Substitutions in a minibinder against a Kazal-like domain

The site on this Kazal-like domain-containing protein from Euteleosteomorpha posed a mixed chemical problem. It presented a loop bearing aromatic rings, a strand with polar side chains and backbone groups, and a helix carrying acidic residues. Covering such a surface means shielding its nonpolar parts while compensating its polar groups for the water they lose.

Target sequence: MPGKPTFFLLLIISCLSNVQGANFKKPACYNYQQPGCPFHFEPVCGSNGVTYTNECVLCDTVRETRKKILIVKHGPC

Starting binder, 76 residues: SEAEREAAEMRARFERFMAELKQLGSYEEKKRRFREFAAQNLSTMERLAAELPGSPNGQFLALAALFFHEQLRRIN

In silico complex, binder last:
């Protein structure tokens, strides 16, 4: 039954190769296209070593500076 | 200490306020309540954070104060 194990392995490999920088997460900035950020206190630690008070604020910084900032972890640095 | 107890109480108050804010249906009501809470509490949060820089509650309040400053700048 070579097809089934090969297909399952390909799915696993595809999932692993889709994780660029397995330690960091891309912010979902497309969710924050409107003026103003939601009143959510959900701090994140940016890949630049800066604590942002929520993901929306991080995304505003990305827009303003045009620098790529990933999320290292939930919570402050 | 008294400052540490005050900081724990302020943190709990902030957390309750954020939960209440989530339940409001109107963005304009959220802004009004946010400004009101800041007017009543922000200076106390900043004082307690300054008195307790090594305390988890003091550090939490410093970050919460930053959150108020960031959000107020955006809605004013």
């Amino acid at each position: 039954m070579p097809g089934k194990p090969t297909f399952f392995l390909l799915l696993i490999i595809s999932c692993l190769s889709n994780v660029q920088g397995a330690n960091f997460k891309k912010p979902a900035c497309y969710n924050y296209q409107q003026p103003g950020c939601p009143f959510h206190f959900e701090p994140v630690c940016g890949s630049n070593g800066v604590t942002y008070t929520n993901e929306c604020v991080l995304c505003d910084t990305v827009r303003e500076t045009r620098k790529k900032i990933l999320i290292v972890k939930h919570g402050p640095c | 200490s008294e400052a540490e107890r005050e900081a724990a109480e302020m943190r709990a108050r902030f957390e309750r306020f954020m939960a209440e804010l989530k339940q409001l249906g109107s963005y304009e009501e959220k802004k009004r309540r946010f400004r009101e809470f800041a007017a009543q509490n922000l200076s106390t949060m900043e004082r307690l954070a300054a008195e307790l820089p090594g305390s988890p509650n003091g550090q939490f309040l410093a970050l919460a104060a930053l959150f108020f400053h960031e959000q107020l700048r955006r809605i004013n």

In the starting model, side chains from all three binder helices gathered around target F39 and F41, and helix 3 also reached target T51, T53 and D60. All structures and binding effects were computed in silico, not measured. Each candidate was made from the baseline, the best design up to that point, and compared with it. All substitutions were in the binder.

1. Q71M replaced a helix 3 glutamine that hydrogen-bonded to the backbone of target P38 and lay against target F39. The variant's affinity was estimated to be higher than that of the starting design. M71 gave up the hydrogen bond, kept the contact with target F39 and added one with target C37. A flexible, nonpolar side chain probably suited this stretch of the loop better than an amide. Q71M was carried forward.

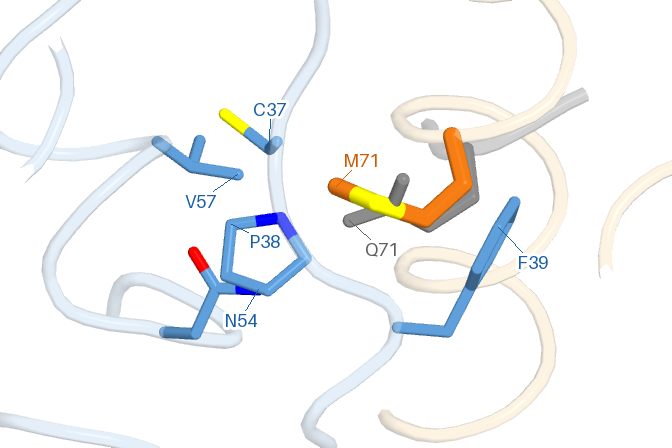
Q71M near target C37, P38 and F39, with the old side chain in gray, the new one in orange and target residues in blue. Only one of the repeated predictions is pictured each time, with dashes for its possible hydrogen bonds; some don't hold up in repeat predictions, and the text doesn't count them.

2. M45I in helix 2 was paired with L66Q in helix 3. M45 had no persistent target contact, while L66 rested on target T53. The model estimated that the pair boosted binding. Q66 still touched target T53 and hydrogen-bonded to the backbone of target T51, whereas I45 stayed off the interface. Binder Y27 gained a hydrogen bond to the backbone of target C37, although binder L63 and R74 lost some packing. The new bonds may have supplied the gain, but neither substitution was isolated. Both entered the baseline.

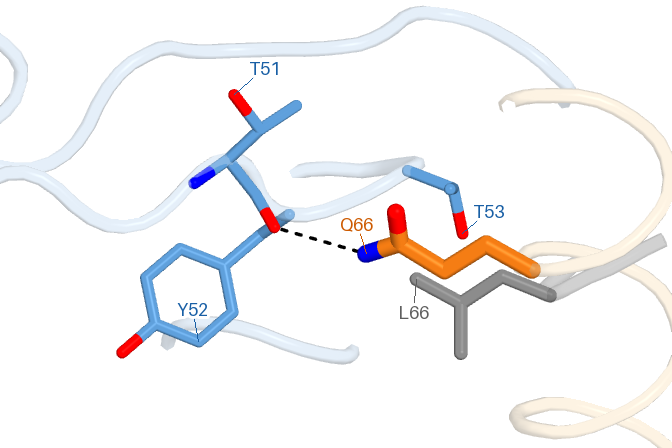
L66Q beside target T51, Y52 and T53.

3. F14M and F67R replaced two aromatic residues. F14 in helix 1 touched target F41, and F67 in helix 3 spanned target F39, H40, F41 and T53. When the pair was modeled, the complex was strongly destabilized, and no reliable binding pose emerged. Putting a charged arginine among the target's rings was a plausible cause, though the loss of F14 could have contributed. Neither substitution was kept.

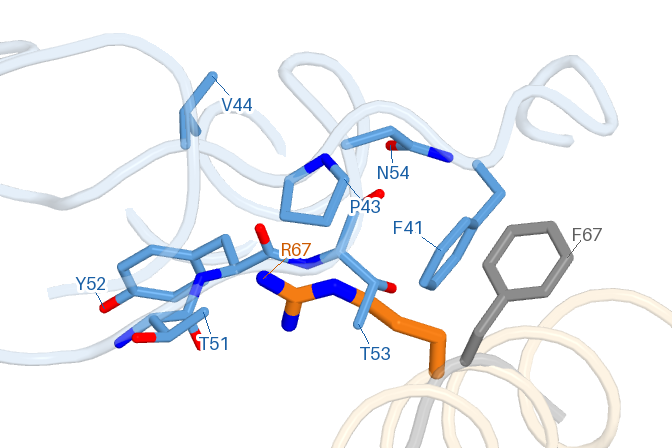
F67R laid onto the earlier design's pose, near target F41, P43, T51 and T53.

4. Q66L and E70Q lay one turn apart on helix 3. Q66 hydrogen-bonded to the backbone of target T51 and touched target T53. E70 bonded to both the backbone and side chain of target T53, and packed against that residue and target V57. Together, the substitutions were predicted to enhance affinity. Q70 kept both bonds and added one to the backbone of target T51, L66 covered target T51 and T53, and binder R74 gained a salt bridge to target E64. An amide can donate a hydrogen bond where a carboxylate cannot, so Q70 may have taken over the polar role of Q66, leaving leucine to pack. Both were carried forward.

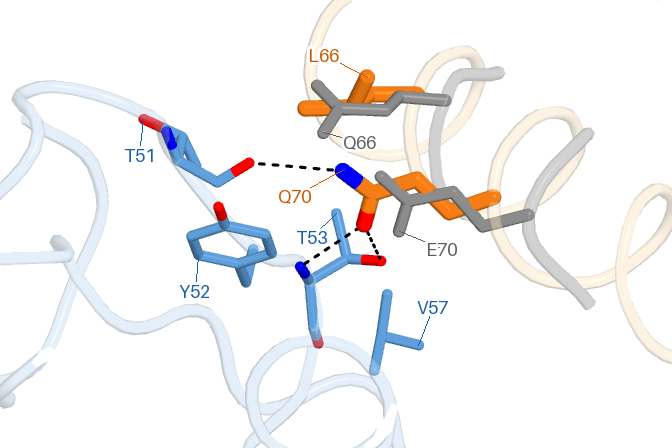
E70Q and Q66L alongside target T51, T53 and V57.

5. F34L shrank a helix 2 residue that touched target F39, and Q70E put a charge on the residue bonded to target T51 and T53. This candidate's affinity was estimated to be far lower than the baseline's. L34 still reached target F39, but E70 retained only its contact with target V57, and binder Y27 lost its hold on target G36 and C37. The missing hydrogen bonds probably mattered. However, E70 had bonded to target T53 in an earlier baseline, so F34L may have shared responsibility. The baseline stood.

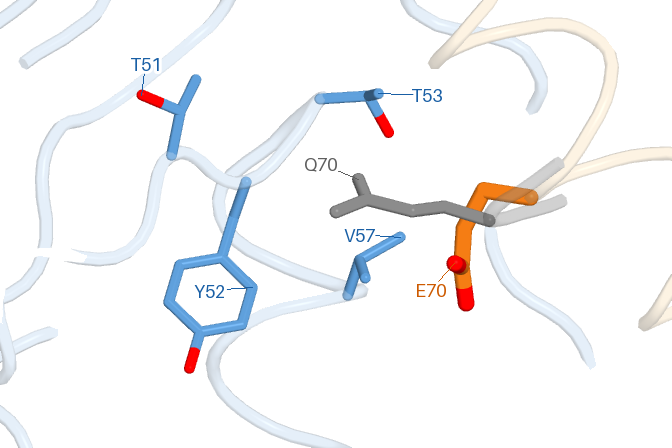
Q70E with target T51, T53 and V57.

6. F34Y added a hydroxyl to the ring beside target F39, while L63K replaced a helix 3 leucine lying against target F41 and P76. The model estimated that the pair sharply diminished binding, and it could not place the binder with confidence. Both substitutions brought polar groups into nonpolar contacts, and either could have been costly to bury. The candidate was set aside.

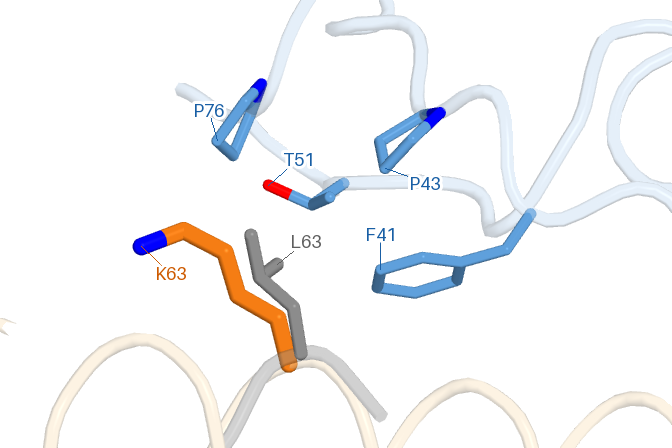
L63K among target F41, P43, T51 and P76.

7. L63V and M71Y both altered helix 3, where L63 contacted target F41 and P76, and M71 contacted target C37 and F39. In the model, the complex was destabilized. Yet V63 kept its partners and added target P43, while Y71 packed more widely and hydrogen-bonded to target N54 and the backbone of target P38. Binder R74 lost contact with target V57. These contacts did not explain the decline, although valine's low helix propensity or crowding by tyrosine might have. Neither was retained.

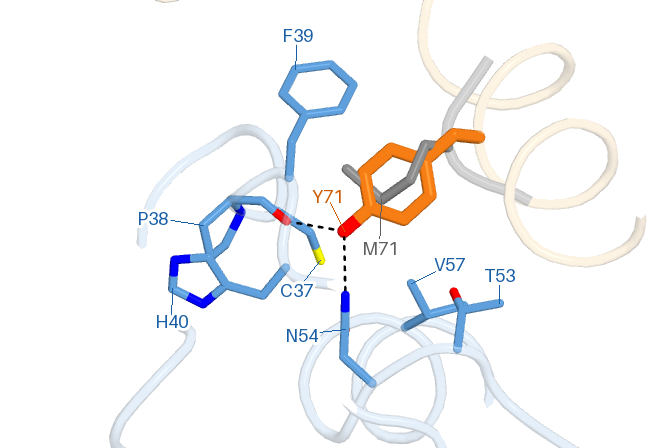
M71Y near target C37, P38, F39, N54 and V57.

8. Q70A removed the amide that hydrogen-bonded to target T51 and T53, from a residue that also touched target V57. The substitution was predicted to reduce affinity greatly. A70 still met target V57 but formed none of the bonds, and binder Y27, L66 and R74 also lost contacts. As a single substitution, this tied the effect to Q70, whose hydrogen bonds probably held helix 3 in register with the target strand. Q70 stayed.

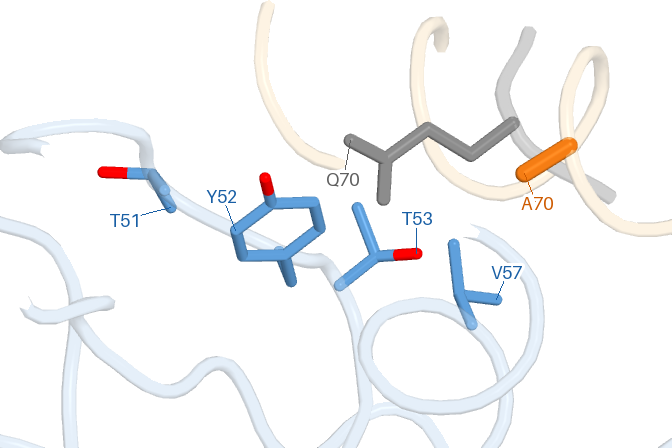
Q70A facing target T51, T53 and V57.

9. Y27E was combined with F67G. Y27 in helix 2 lay along target G36, C37 and F39 and bonded to the C37 backbone, while F67 covered target F39, H40, F41 and T53. The variant's estimated affinity was lower than the baseline's. E27 only grazed target C37 and F39, and G67 scarcely reached target T53. Binder Q70 lost its bond to the side chain of target T53, though binder M71 and R74 picked up contacts. Removing two large rings from the loop was the likely cost, and the baseline was unchanged.

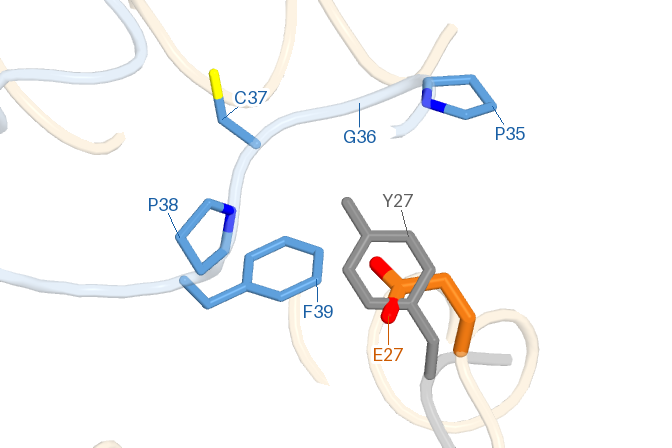
Y27E beside target G36, C37, P38 and F39.

10. K31M replaced a helix 2 lysine that leaned against target F39. The model estimated that it did not appreciably change binding. M31 made the same contact, suggesting that the ring needed only the lysine's hydrocarbon stem and gained little from its charge. K31 was retained.

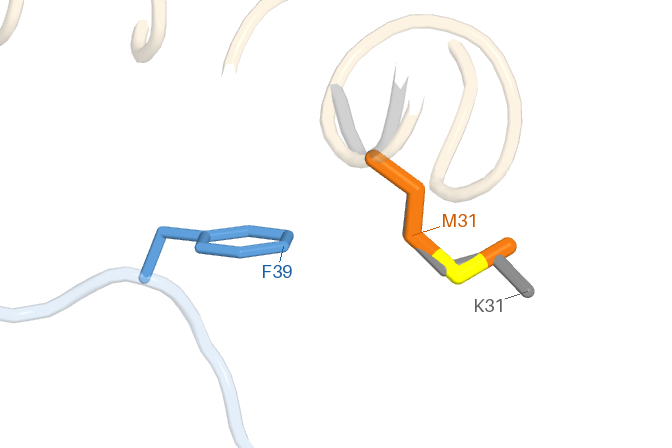
K31M next to target F39.

11. L66Q and F67S changed neighbors on helix 3. L66 touched target T51 and T53, and F67 sat between target T53 and the aromatic loop. When they were modeled together, the complex was severely destabilized and had no dependable pose. Because an earlier baseline had accommodated Q66, suspicion fell mainly on F67S, which put a small polar group in place of a broad nonpolar surface. Both were dropped.

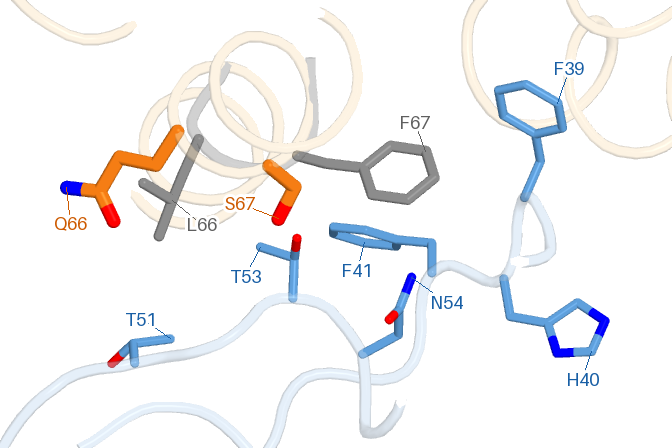
F67S and L66Q laid onto the earlier design's pose, with target F39, H40, F41, T51 and T53.

12. F34Y, at the contact with target F39, was paired with Q70L, at the residue bonded to target T51 and T53. These substitutions were predicted to reduce affinity by a wide margin. The binder's placement was too uncertain for contacts to be read. Leucine cannot supply glutamine's side-chain hydrogen bonds, which could account for the result, but F34Y had also been present in candidate 6 and might have been harmful itself. The baseline remained in place.

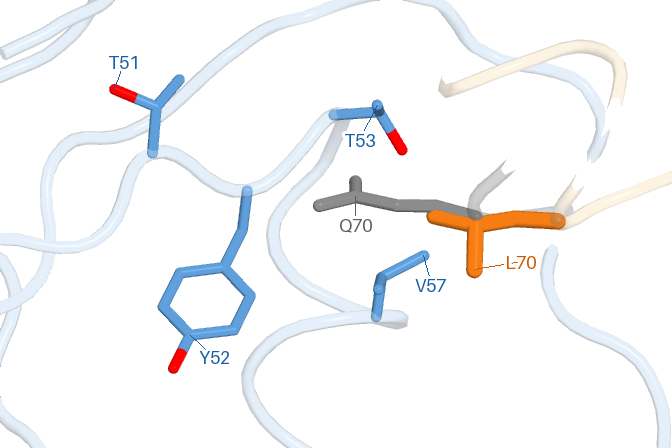
Q70L near target T51, T53 and V57.

13. F34M and L66N replaced the ring against target F39 and the leucine over target T51 and T53. The variant's affinity was estimated to be close to the baseline's. M34 maintained contact with target F39, and N66 traded packing for a hydrogen bond to the backbone of target T51. Other contacts shifted both ways: binder Q70, for example, lost its bond to the side chain of target T53, while binder R74 gained one to target T61. Both positions seemed to allow some variation, unless opposing effects had canceled. The pair was not adopted.

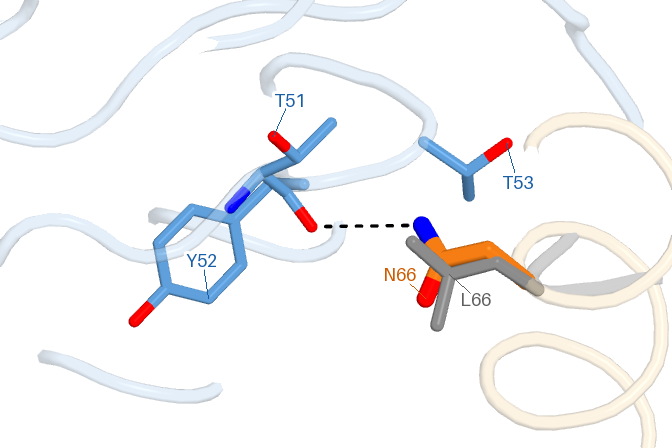
L66N beside target T51, Y52 and T53.

14. Q23K in helix 1 and F68H in helix 3 changed residues with no sustained target contact. The model estimated that they left binding about the same. Neither new side chain engaged the target, which probably explained the result. The salt bridge from binder R74 to target E64 disappeared at no evident cost. Neither substitution was carried forward.

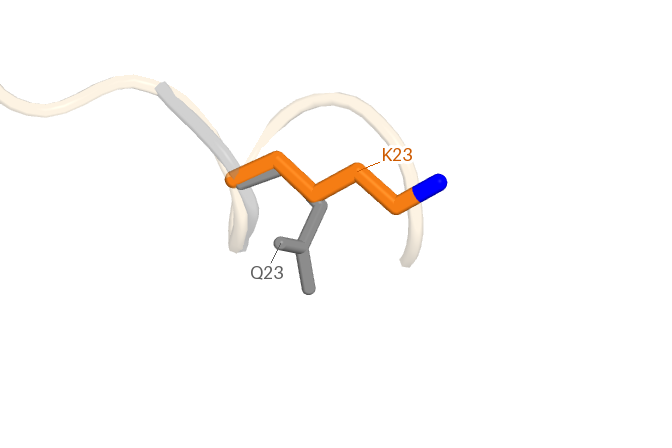
Q23K, with no target residue close enough to be drawn.

15. G54Q added a side chain at a binder loop position that made no regular contact with the target. The modeled complex was essentially unaffected. Q54 also stayed clear of the interface, and binder R74 again lost its salt bridge to target E64, hinting that this pairing contributed little. G54 was kept.

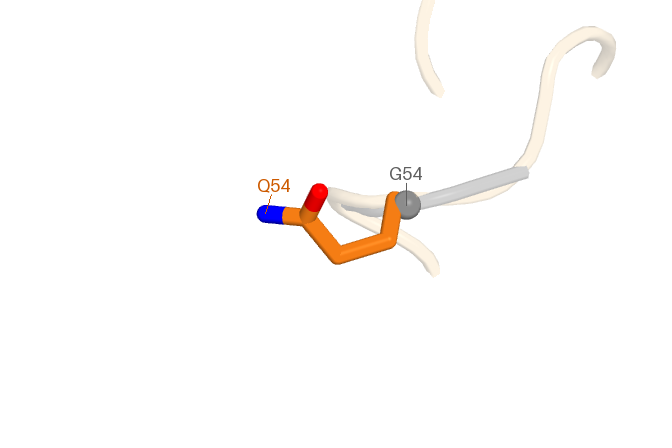
G54Q, with no target residue within drawing distance.

16. F14L replaced the helix 1 ring that met target F41. The substitution was predicted to reduce affinity. L14 made no lasting contact with the target, so hydrophobicity alone appeared insufficient here. The reach and flat shape of phenylalanine were probably needed to meet the target's ring. F14 remained in the baseline.

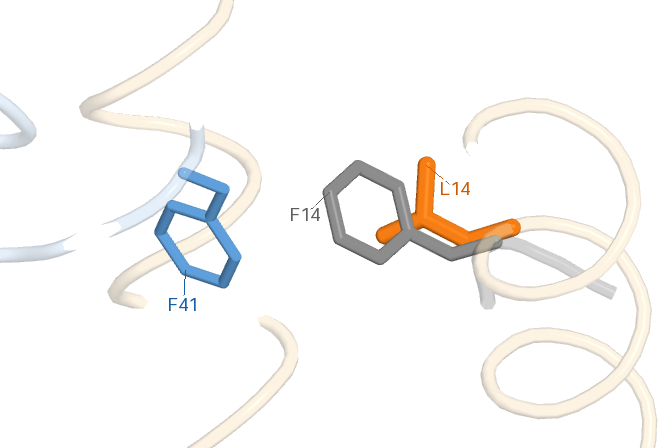
F14L opposite target F41.

17. L63F enlarged the residue against target F41 and P76, and Q70R replaced the amide bonded to target T51 and T53. The candidate's affinity was estimated to be far below the baseline's, and the model found no trustworthy pose. Arginine can donate hydrogen bonds, but its length and charge may have been a poor match for the space that glutamine filled. Crowding by F63 could not be excluded. The pair was discarded.

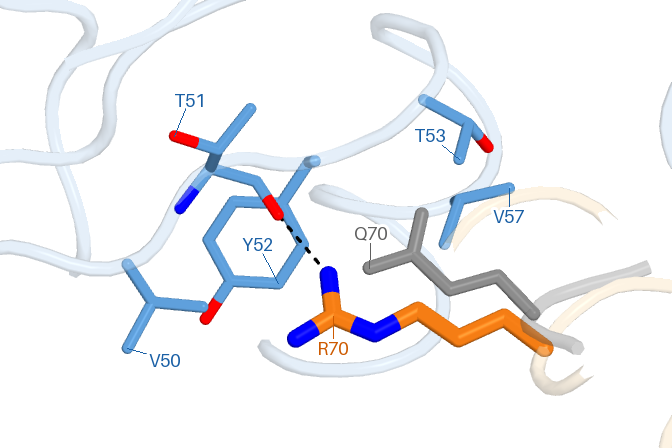
Q70R with target V50, T51, T53 and V57.

18. R74K changed a helix 3 arginine that packed against target V57 and D60 and formed salt bridges with target D60 and E64. The model estimated little change in binding. K74 still touched target D60 and paired with target E64, but lost the other contacts. Either long, positive side chain seemed adequate beside this acidic helix. R74 was retained.

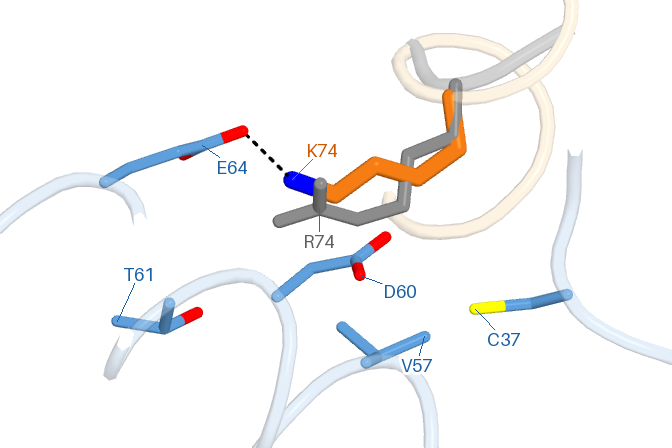
R74K near target V57, D60, T61 and E64.

The best design overall was candidate 4, which differed from the start by M45I, E70Q and Q71M, position 66 having returned to leucine. It was predicted to bind far better than the starting design, and its interface was modeled with confidence.

Final sequence: SEAEREAAEMRARFERFMAELKQLGSYEEKKRRFREFAAQNLSTIERLAAELPGSPNGQFLALAALFFHQMLRRIN

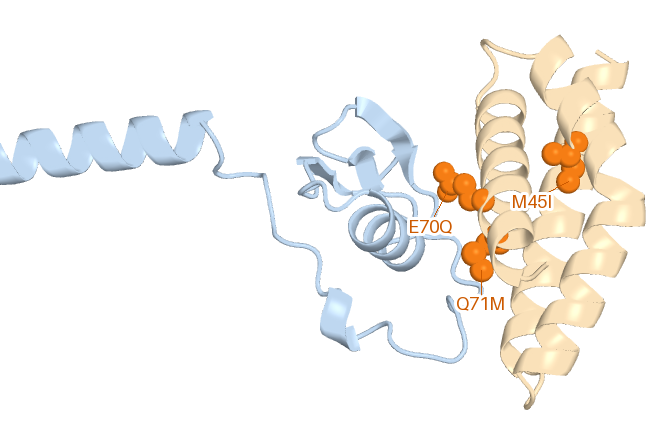
The whole final complex, with the target in pale blue, the binder in pale orange and side chains that differ from the start as orange spheres.

Taken together, the predictions favored a largely nonpolar enclosure for target F39 and F41. Binder F67 spanned both rings, with F14, F60 and L63 around target F41, and L21, Y27, K30, K31, F34, M71 and I75 around target F39. Single substitutions supported phenylalanine over leucine at binder position 14 and methionine over glutamine at 71. The case for aromatic residues at 27 and 67, and for leucine at 63, rested on paired substitutions and was less certain.

Along the target strand, the predictions favored a neutral amide at binder position 70, able to bond to the backbone of target T51 and T53 and to the T53 side chain. Every candidate that gave up Q70 was predicted to bind far worse. Beside target D60 and E64, either arginine or lysine served at binder position 74. There was also latitude for methionine at 31, and for methionine at 34 together with asparagine at 66.

The changes to avoid, by these predictions, were replacing binder Q70, stripping away the rings at 14 and 67 and, more tentatively, introducing polar groups at 34 or 63. Extra contacts did not guarantee a gain. The model favored close nonpolar packing around the target's aromatic loop, combined with well-placed hydrogen bonds to its backbone.